Nanobody substitutions against endoribonuclease YbeY

The target is endoribonuclease YbeY from Chloroflexota: MSYEIFIHADPRYHHKIHDLEMIADTALHYLHAQPGDLTLVLADNETIQQLNNEFAGVNQPTDVLSFPNGDTDVETDRTYYGDIVLSIPFAEEQAREAGHSLKDELTLLILHGILHLLGFEHSDNRERQEMWSLQDEILAHLGSKITSPR

The starting nanobody, numbered sequentially along its chain, is: QVQLQESGGGLVQPGGSLRLSCAASGFTLSNHAVSWVRQAPGEGREWVSYIFGGSGLKYYADSVKGRFTIARDNVKNTLYLLMDSLKSDDTAVYYCARVNGKIIIVGVPFPNAVWGQGTQVTVSS

Co-folded model of the target and the binder:
Amino acid sequence: MSYEIFIHADPRYHHKIHDLEMIADTALHYLHAQPGDLTLVLADNETIQQLNNEFAGVNQPTDVLSFPNGDTDVETDRTYYGDIVLSIPFAEEQAREAGHSLKDELTLLILHGILHLLGFEHSDNRERQEMWSLQDEILAHLGSKITSPR
Amino acid sequence: QVQLQESGGGLVQPGGSLRLSCAASGFTLSNHAVSWVRQAPGEGREWVSYIFGGSGLKYYADSVKGRFTIARDNVKNTLYLLMDSLKSDDTAVYYCARVNGKIIIVGVPFPNAVWGQGTQVTVSS
């Protein structure tokens, strides 16, 4: 088994987990990532704001945070890539503003989070274009008609 | 072999404080959801607090918010529960548990957990 995608959800959002495992799994396969595991966390604005403040010093909600790990689990000998924390209400608002579905928005955020867990950055123009190109390729593979922001 | 060993329980007066410890072996705490759960005499198990992953995301039951703090030391592979402003209602055996399962809903009991042996906390006037 190449990847295990765990989902931890606030009870308000457990019904919004459709396809999220498949999206993450497809992205990892497309990227030819080494075998490993990750967790998608479905949270609210208050929860992600506390994390953003604790780890980035920004006391505001955001759409997604990635927490890379890379450690090997001593029980399973599998790599743990890390956590991707998503604010469902933030994503709902962004999807509405962008004029696309919540599913499309969550797809974008998950792809962005996975690329960060795998070590992709967008701190310079070259890295930014590579990351966006990969995101667009995976979006098309998943059948989405939207493209990466910017 | 996955093992959890609780310690730090005892007798305290209302308003007092305790720190519970849970030493984990056979797995890495920061890669899993780990929880404190308590059971008062004649009652079912009540979820208390939960910490997850490298993010260290924390959740608390409403009954303990603002009074209890969950923490972990990844170097020592040890989970803690810092309990302040204790009340008689907090009297229970406290267990630490590693939550198993692909989908976890916060605050829902976990029948597929690995449990420790428990440590008694008694709050009496």
């Amino acid at each position: 088994m190449s990847y295990e995608i765990f989902i931890h959800a606030d009870p308000r959002y457990h019904h919004k987990i459709h396809d999220l495992e498949m999206i993450a799994d497809t992205a990892l396969h497309y990227l030819h990532a080494q075998p490993g595991d990750l967790t998608l966390v479905l949270a609210d604005n208050e929860t992600i704001q506390q994390l953003n403040n604790e780890f980035a010093g920004v006391n505001q909600p955001t759409d997604v945070l990635s927490f890379p790990n890379g450690d090997t689990d001593v029980e399973t000998d599998r790599t743990y890539y890390g956590d991707i924390v998503l604010s469902i209400p933030f994503a709902e608002e962004q999807a509405r503003e962008a004029g696309h579905s919540l599913k499309d928005e969550l797809t974008l955020l998950i792809l962005h989070g996975i690329l960060h867990l795998l070590g992709f950055e967008h701190s310079d123009n070259r890295e930014r274009q590579e990351m966006w190109s990969l995101q667009d390729e995976i979006l098309a593979h998943l059948g989405s008609k939207i493209t990466s922001p910017r | 072999q996955v093992q959890l060993q609780e310690s730090g329980g005892g007798l305290v007066q209302p308003g007092g404080s305790l720190r519970l410890s849970c030493a984990a072996s056979g797995f890495t705490l920061s890669n899993h959801a780990v929880s404190w759960v308590r059971q008062a005499p004649g009652e079912g198990r009540e979820w208390v607090s939960y910490i997850f992953g490298g993010s260290g995301l924390k959740y608390y039951a409403d009954s303990v918010k603002g009074r209890f703090t969950i923490a972990r030391d990844n170097v020592k592979n040890t989970l803690y529960l810092l309990m302040d402003s204790l009340k008689s209602d907090d009297t229970a055996v406290y267990y630490c548990a590693r939550v198993n399962g692909k989908i976890i809903i916060v605050g829902v009991p976990f029948p597929n957990a690995v449990w420790g042996q428990g440590t008694q906390v008694t709050v009496s006037s």

All structures and binding effects here are computed, and none has been measured in an experiment.

K102Y is predicted to bind far worse than the starting design, which remains the parent sequence. In the binder's CDR3, Lys102 forms salt bridges with target Glu4 and Glu21, rests against Phe6 and makes a backbone hydrogen bond with Ile7. The mutant cannot be placed reliably on the target, plausibly because tyrosine offers no positive charge to those glutamates.

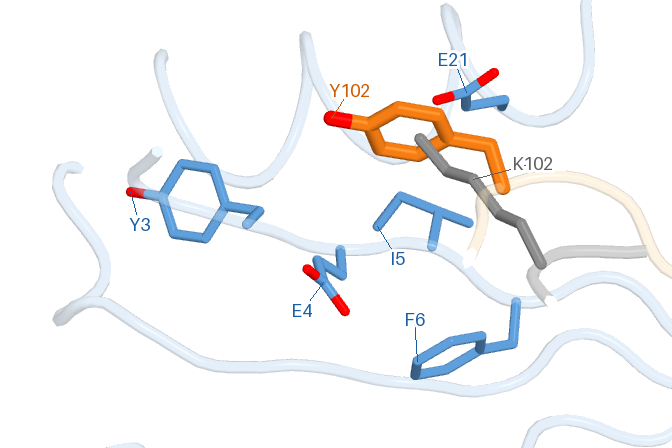
K102Y is shown with the old side chain in gray, the new one in orange and target residues, including Glu4, Phe6 and Glu21, in blue. Throughout, dashed lines are the polar contacts of just the one model drawn; a bond that most other predictions lack is treated as absent in the text.

F52E/Y59I gives a large predicted loss and is dropped. In CDR2, Phe52 covers target His8, Thr39, Val41 and Asp83, while binder Tyr59 only grazes target Val41 and Thr47. No dependable binding arrangement emerges for the mutant. A carboxylate on a partly nonpolar patch beside Asp83 is a likely cause, though the substitutions are not tested separately.

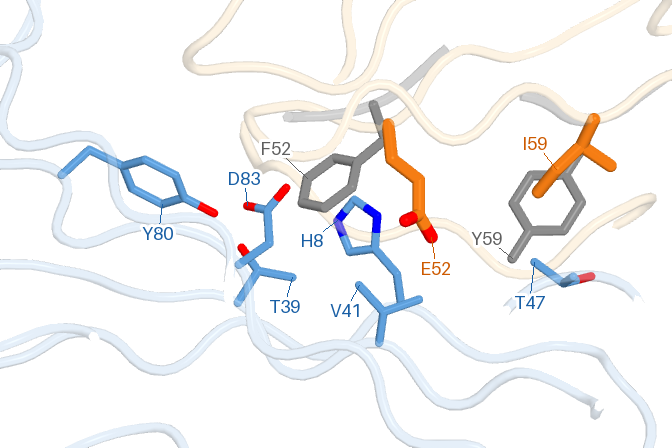
F52E/Y59I is laid onto the parent's pose, with target His8, Thr39, Val41, Thr47 and Asp83.

I104V leaves the modelled interaction about the same and is not kept. Either residue at this CDR3 position lies against target His8 and pairs through its backbone with Ile7 and Ala9, as suits two beta-branched strand formers. Elsewhere, binder Val2 gains contact with target Glu75, and binder Ser55 loses its side-chain hydrogen bond to target Asp83.

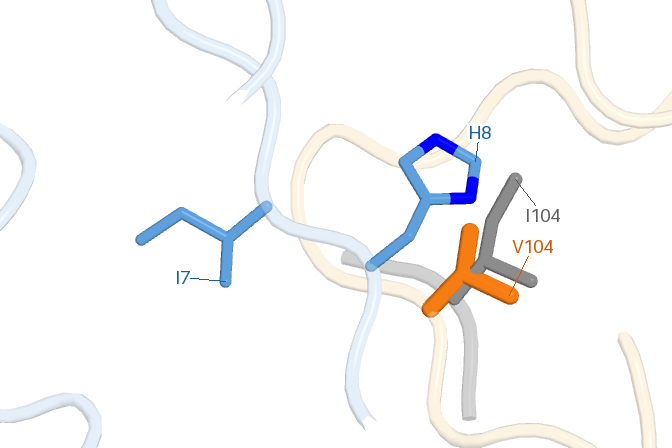
I104V appears beside target Ile7 and His8.

H32Y underperforms the parent sequence in silico, so histidine stays. His32, in CDR1, hydrogen-bonds to target Asp73, whereas the mutant's placement is uncertain. Tyrosine can also donate a hydrogen bond, but its longer reach may not fit this spacing.

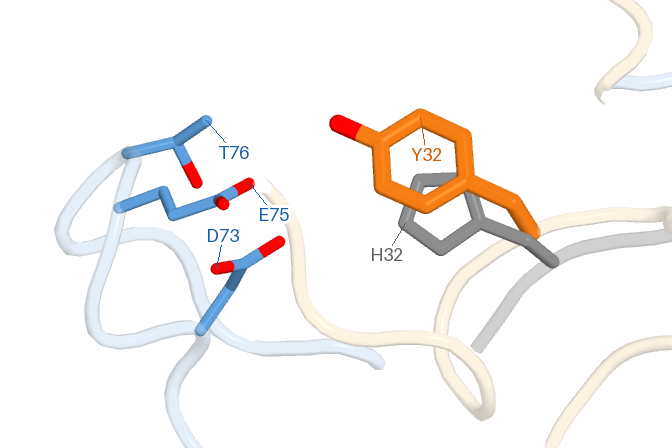
H32Y is drawn with target Asp73, Glu75 and Thr76.

N31D makes a poorer predicted binder and is set aside. Asn31 of CDR1 leans on target Tyr80, and with aspartate there is no trustworthy model of the complex. Since the shape hardly changes, repulsion from nearby target Asp71 and Asp73 is a reasonable inference.

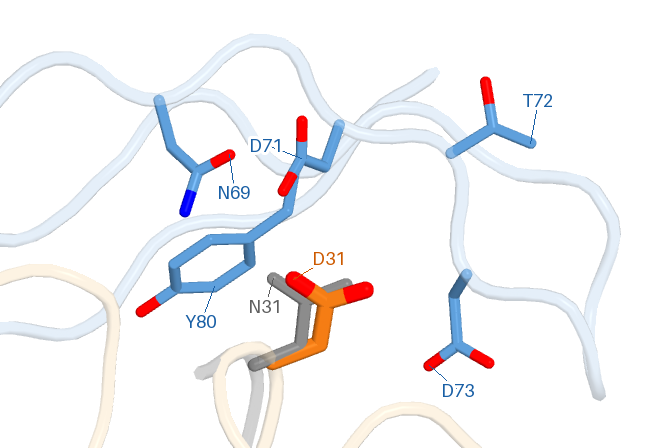
N31D is shown among target Asn69, Asp71, Asp73 and Tyr80.

With G53S/Y59K, the modelled interaction gets weaker, and neither substitution is retained. Both CDR2 positions make only light contact in the parent sequence, Gly53 with target Asp83 and Tyr59 with target Val41 and Thr47. The mutant has no well-defined position on the target, and those marginal contacts do not reveal which change is responsible.

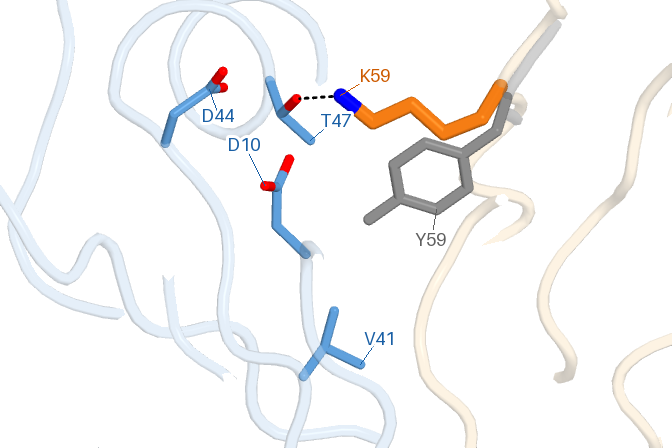
Y59K is shown with target Asp10, Val41, Asp44 and Thr47.

S30Q makes essentially no difference to predicted binding, and the parent sequence stands. Serine and glutamine alike only brush target Asn69, suggesting that this CDR1 position lies at the rim, where a longer polar side chain has room but little to do.

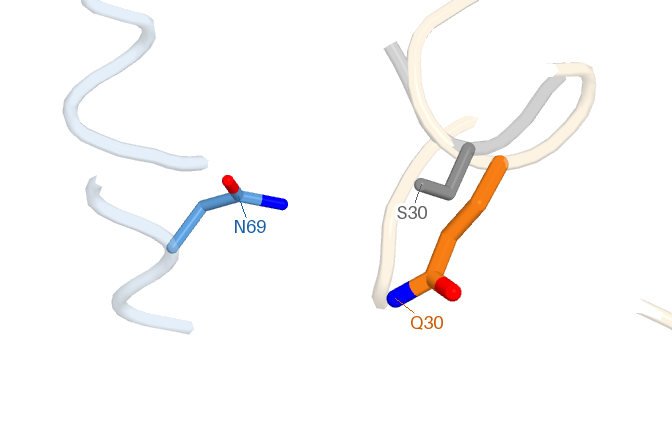
S30Q appears next to target Asn69.

V108E is predicted to bind better and becomes the parent sequence. Neither valine nor glutamate at this CDR3 position holds a consistent contact with the target, and binder Ser55 loses its side-chain hydrogen bond to target Asp83. The contacts do not explain the gain.

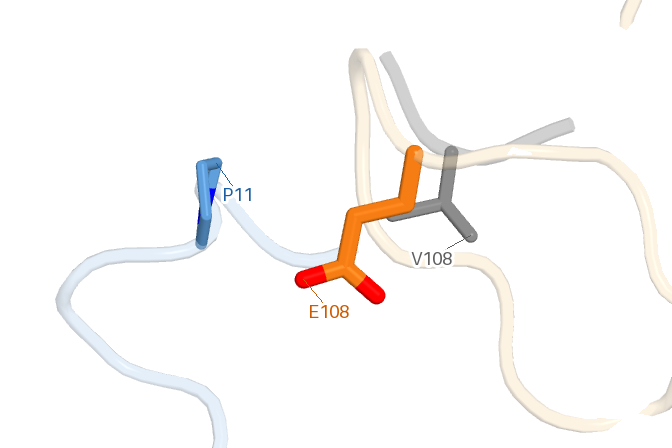
V108E is drawn with target Pro11.

G101S is level with the new parent sequence in silico and is not carried forward. Both residues at this CDR3 position skim target Phe6. Binder Tyr50 settles against target His8, and the bond from binder Ser55 to target Asp83 returns, without a clear benefit.

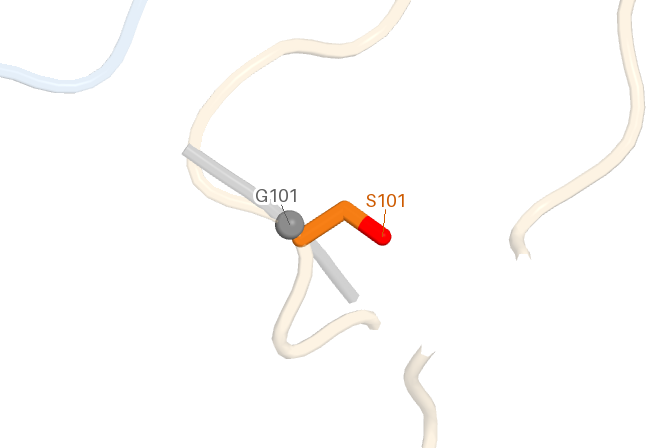
G101S is shown with no target residue near enough to draw.

F52I/G54V brings a predicted gain, and both substitutions enter the parent sequence. In CDR2, Ile52 keeps the contacts with target His8 and Val41 but gives up those with Thr39 and Asp83. Binder Val54 preserves glycine's backbone hydrogen bond to target Asp83 and adds packing against Phe67, Asn69 and Tyr80. Filling this largely aromatic patch with a nonpolar side chain may help, although neither substitution can be credited alone. Binder Ser55 also regains its side-chain bond and packing with target Asp83, and binder Val106 meets target Asp10, while the salt bridge from binder Arg98 to target Glu75 is lost.

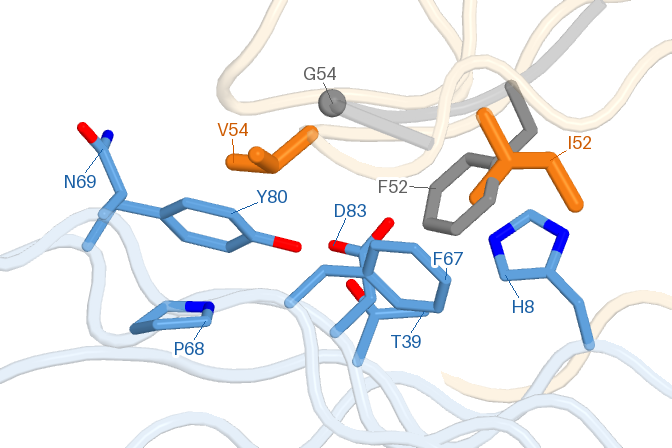
F52I/G54V is shown with target His8, Thr39, Phe67, Asn69, Tyr80 and Asp83.

I104V, made in this parent sequence, outperforms it in silico and is kept. Valine again matches isoleucine's backbone bonds to target Ile7 and Ala9 and its contact with His8, so the contacts offer no explanation. The substitution was neutral earlier, which suggests that its value depends on the rest of the binder.

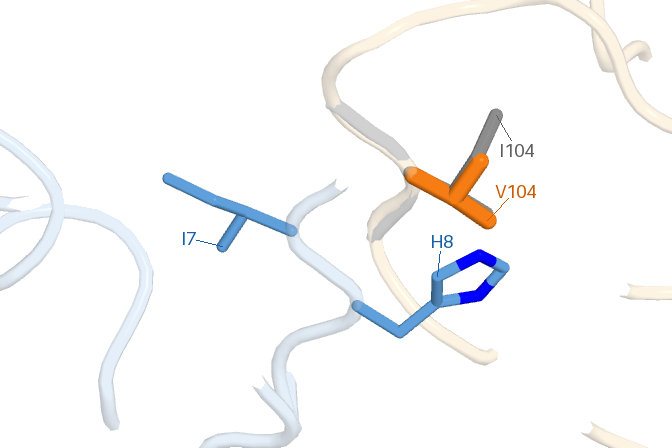
I104V is drawn alongside target Ile7 and His8.

I52R makes the modelled interaction much weaker, so isoleucine remains. Arginine keeps the contact with target His8 and both touches and hydrogen-bonds to Thr39, but it loses Val41. The new bond apparently cannot repay the cost of putting a long, charged side chain where a nonpolar one sat.

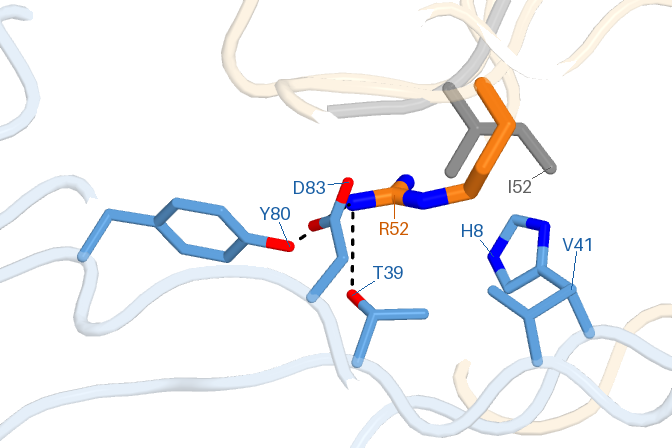
I52R appears with target His8, Thr39, Val41, Tyr80 and Asp83.

N31R/V106P is a far poorer predicted binder and is discarded. Binder Arg31 lies against target Tyr80 as asparagine did. In CDR3, Val106 contacts target Ala9 and hydrogen-bonds to its backbone, whereas proline makes only glancing contact with Ala9 and Pro11. Proline has no amide hydrogen and probably disrupts the strand pairing, though arginine may add to the loss.

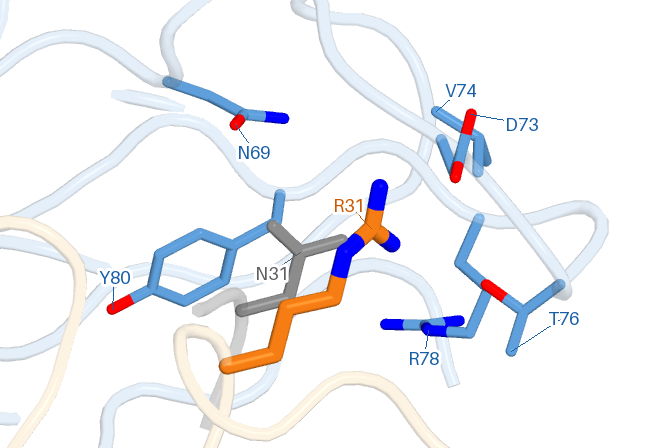
N31R is shown near target Asn69, Asp73, Arg78 and Tyr80.

F27T/K102D underperforms by a wide margin in silico, leaving the parent sequence unchanged. In CDR1, Thr27 gains a hydrogen bond to target Glu75, which phenylalanine scarcely reached. Binder Asp102 keeps the backbone bond to target Ile7, but loses the salt bridges to Glu4 and Glu21 and puts a like charge near Glu21. Binder Ile103 picks up target Ile7, while binder Ile52 loses target Val41. The charge reversal is the likelier cause, in keeping with the result for K102Y.

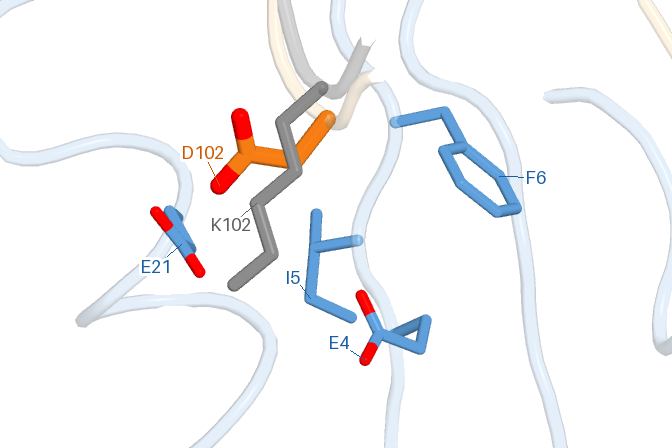
K102D is drawn with target Glu4, Ile5, Phe6 and Glu21.

V34I/V106P is predicted to bind worse and is not adopted. Position 34 in CDR1 has no lasting target contact with either residue. Binder Pro106 again gives up the backbone bond and close packing with target Ala9. The repeated loss points toward proline, although it is never tested alone.

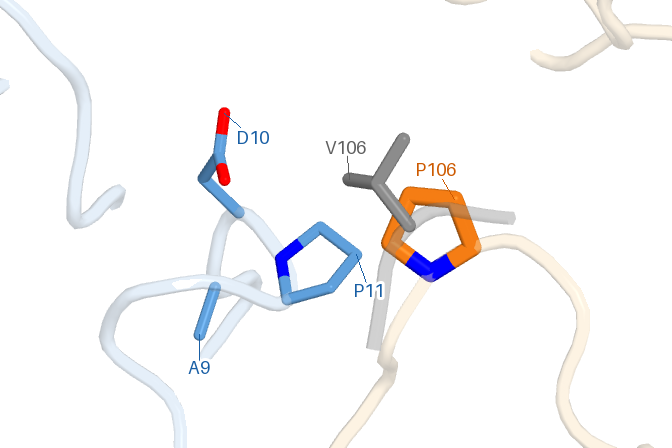
V106P appears beside target Ala9, Asp10 and Pro11.

With A33L/G101N, the modelled interaction gets stronger, and this mutant becomes the parent sequence. Like the smaller residues they replace, Leu33 in CDR1 only grazes target His8 and Asn101 in CDR3 only brushes target Phe6. The new packing is between binder Tyr59 and target His8. The benefit may therefore be indirect, and it cannot be assigned to either substitution.

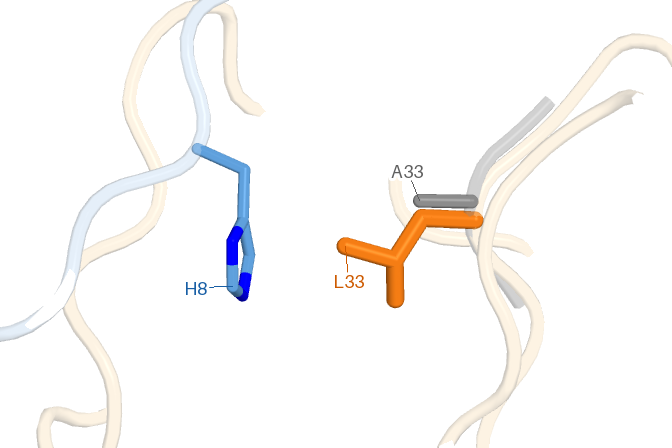
A33L is shown with target His8.

I52T produces a predicted loss and is not kept. Isoleucine sits against target His8, whereas the smaller, more polar threonine hardly reaches His8 or Asp83. Binder Leu33 gains packing against His8, but binder Tyr50 loses both its packing and its hydrogen bond there. Nonpolar bulk at position 52 seems to support this whole cluster.

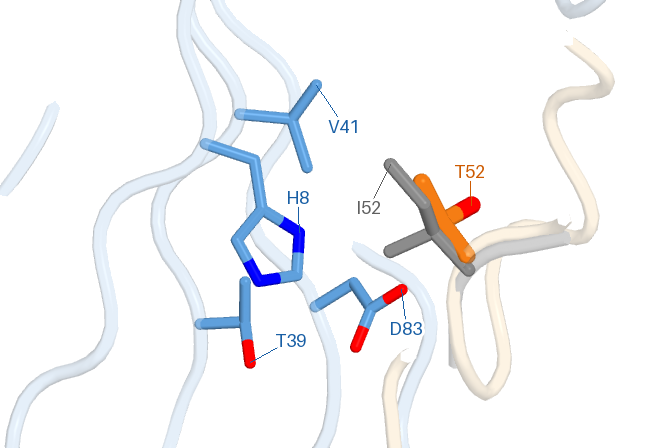
I52T is drawn with target His8, Thr39, Val41 and Asp83.

The best design of the series carries A33L/F52I/G54V/G101N/I104V/V108E. It is predicted to bind far better than the starting design, and its interface is modelled with confidence. Its sequence is: QVQLQESGGGLVQPGGSLRLSCAASGFTLSNHLVSWVRQAPGEGREWVSYIIGVSGLKYYADSVKGRFTIARDNVKNTLYLLMDSLKSDDTAVYYCARVNNKIVIVGEPFPNAVWGQGTQVTVSS

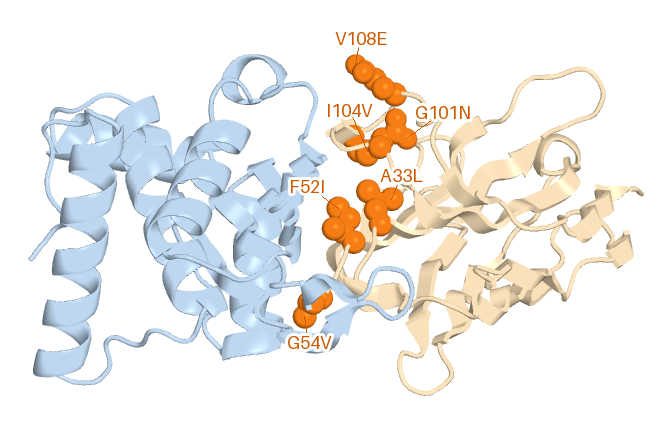
The whole final complex is shown with the target in pale blue, the binder in pale orange and side chains that differ from the start as orange spheres.

Against this target, the predictions favor a CDR3 that pairs as a strand with target Ile7 and Ala9 through binder positions 102, 104 and 106. They favor lysine at 102, facing target Glu4 and Glu21, and beta-branched residues along the strand, with valine at 104 equal to or better than isoleucine. Binder Ile103 adds nonpolar contact with target Ile17, as binder Ile105 does with target Pro11 and His14, though neither is varied.

In CDR2, the preferred combination is nonpolar: Ile52 on target His8, with Val54 against target Phe67, Asn69 and Tyr80. Around them in the model, binder Tyr50 and Tyr59 contact target His8, binder Ser55 hydrogen-bonds to target Asp83, and binder Leu57 covers target Thr47, Leu51 and Val85. In CDR1, the predictions favor polar Asn31 and His32, bonded to target Asn69 and Asp73 respectively. Binder Glu108 and the Leu33/Asn101 pair are also favored, for reasons the contacts leave open.

The predictions argue against removing the positive charge at binder position 102, placing a charged or small polar residue at 52, or using aspartate at 31 or tyrosine at 32. Proline at 106 is probably also best avoided, although that evidence comes only from paired substitutions.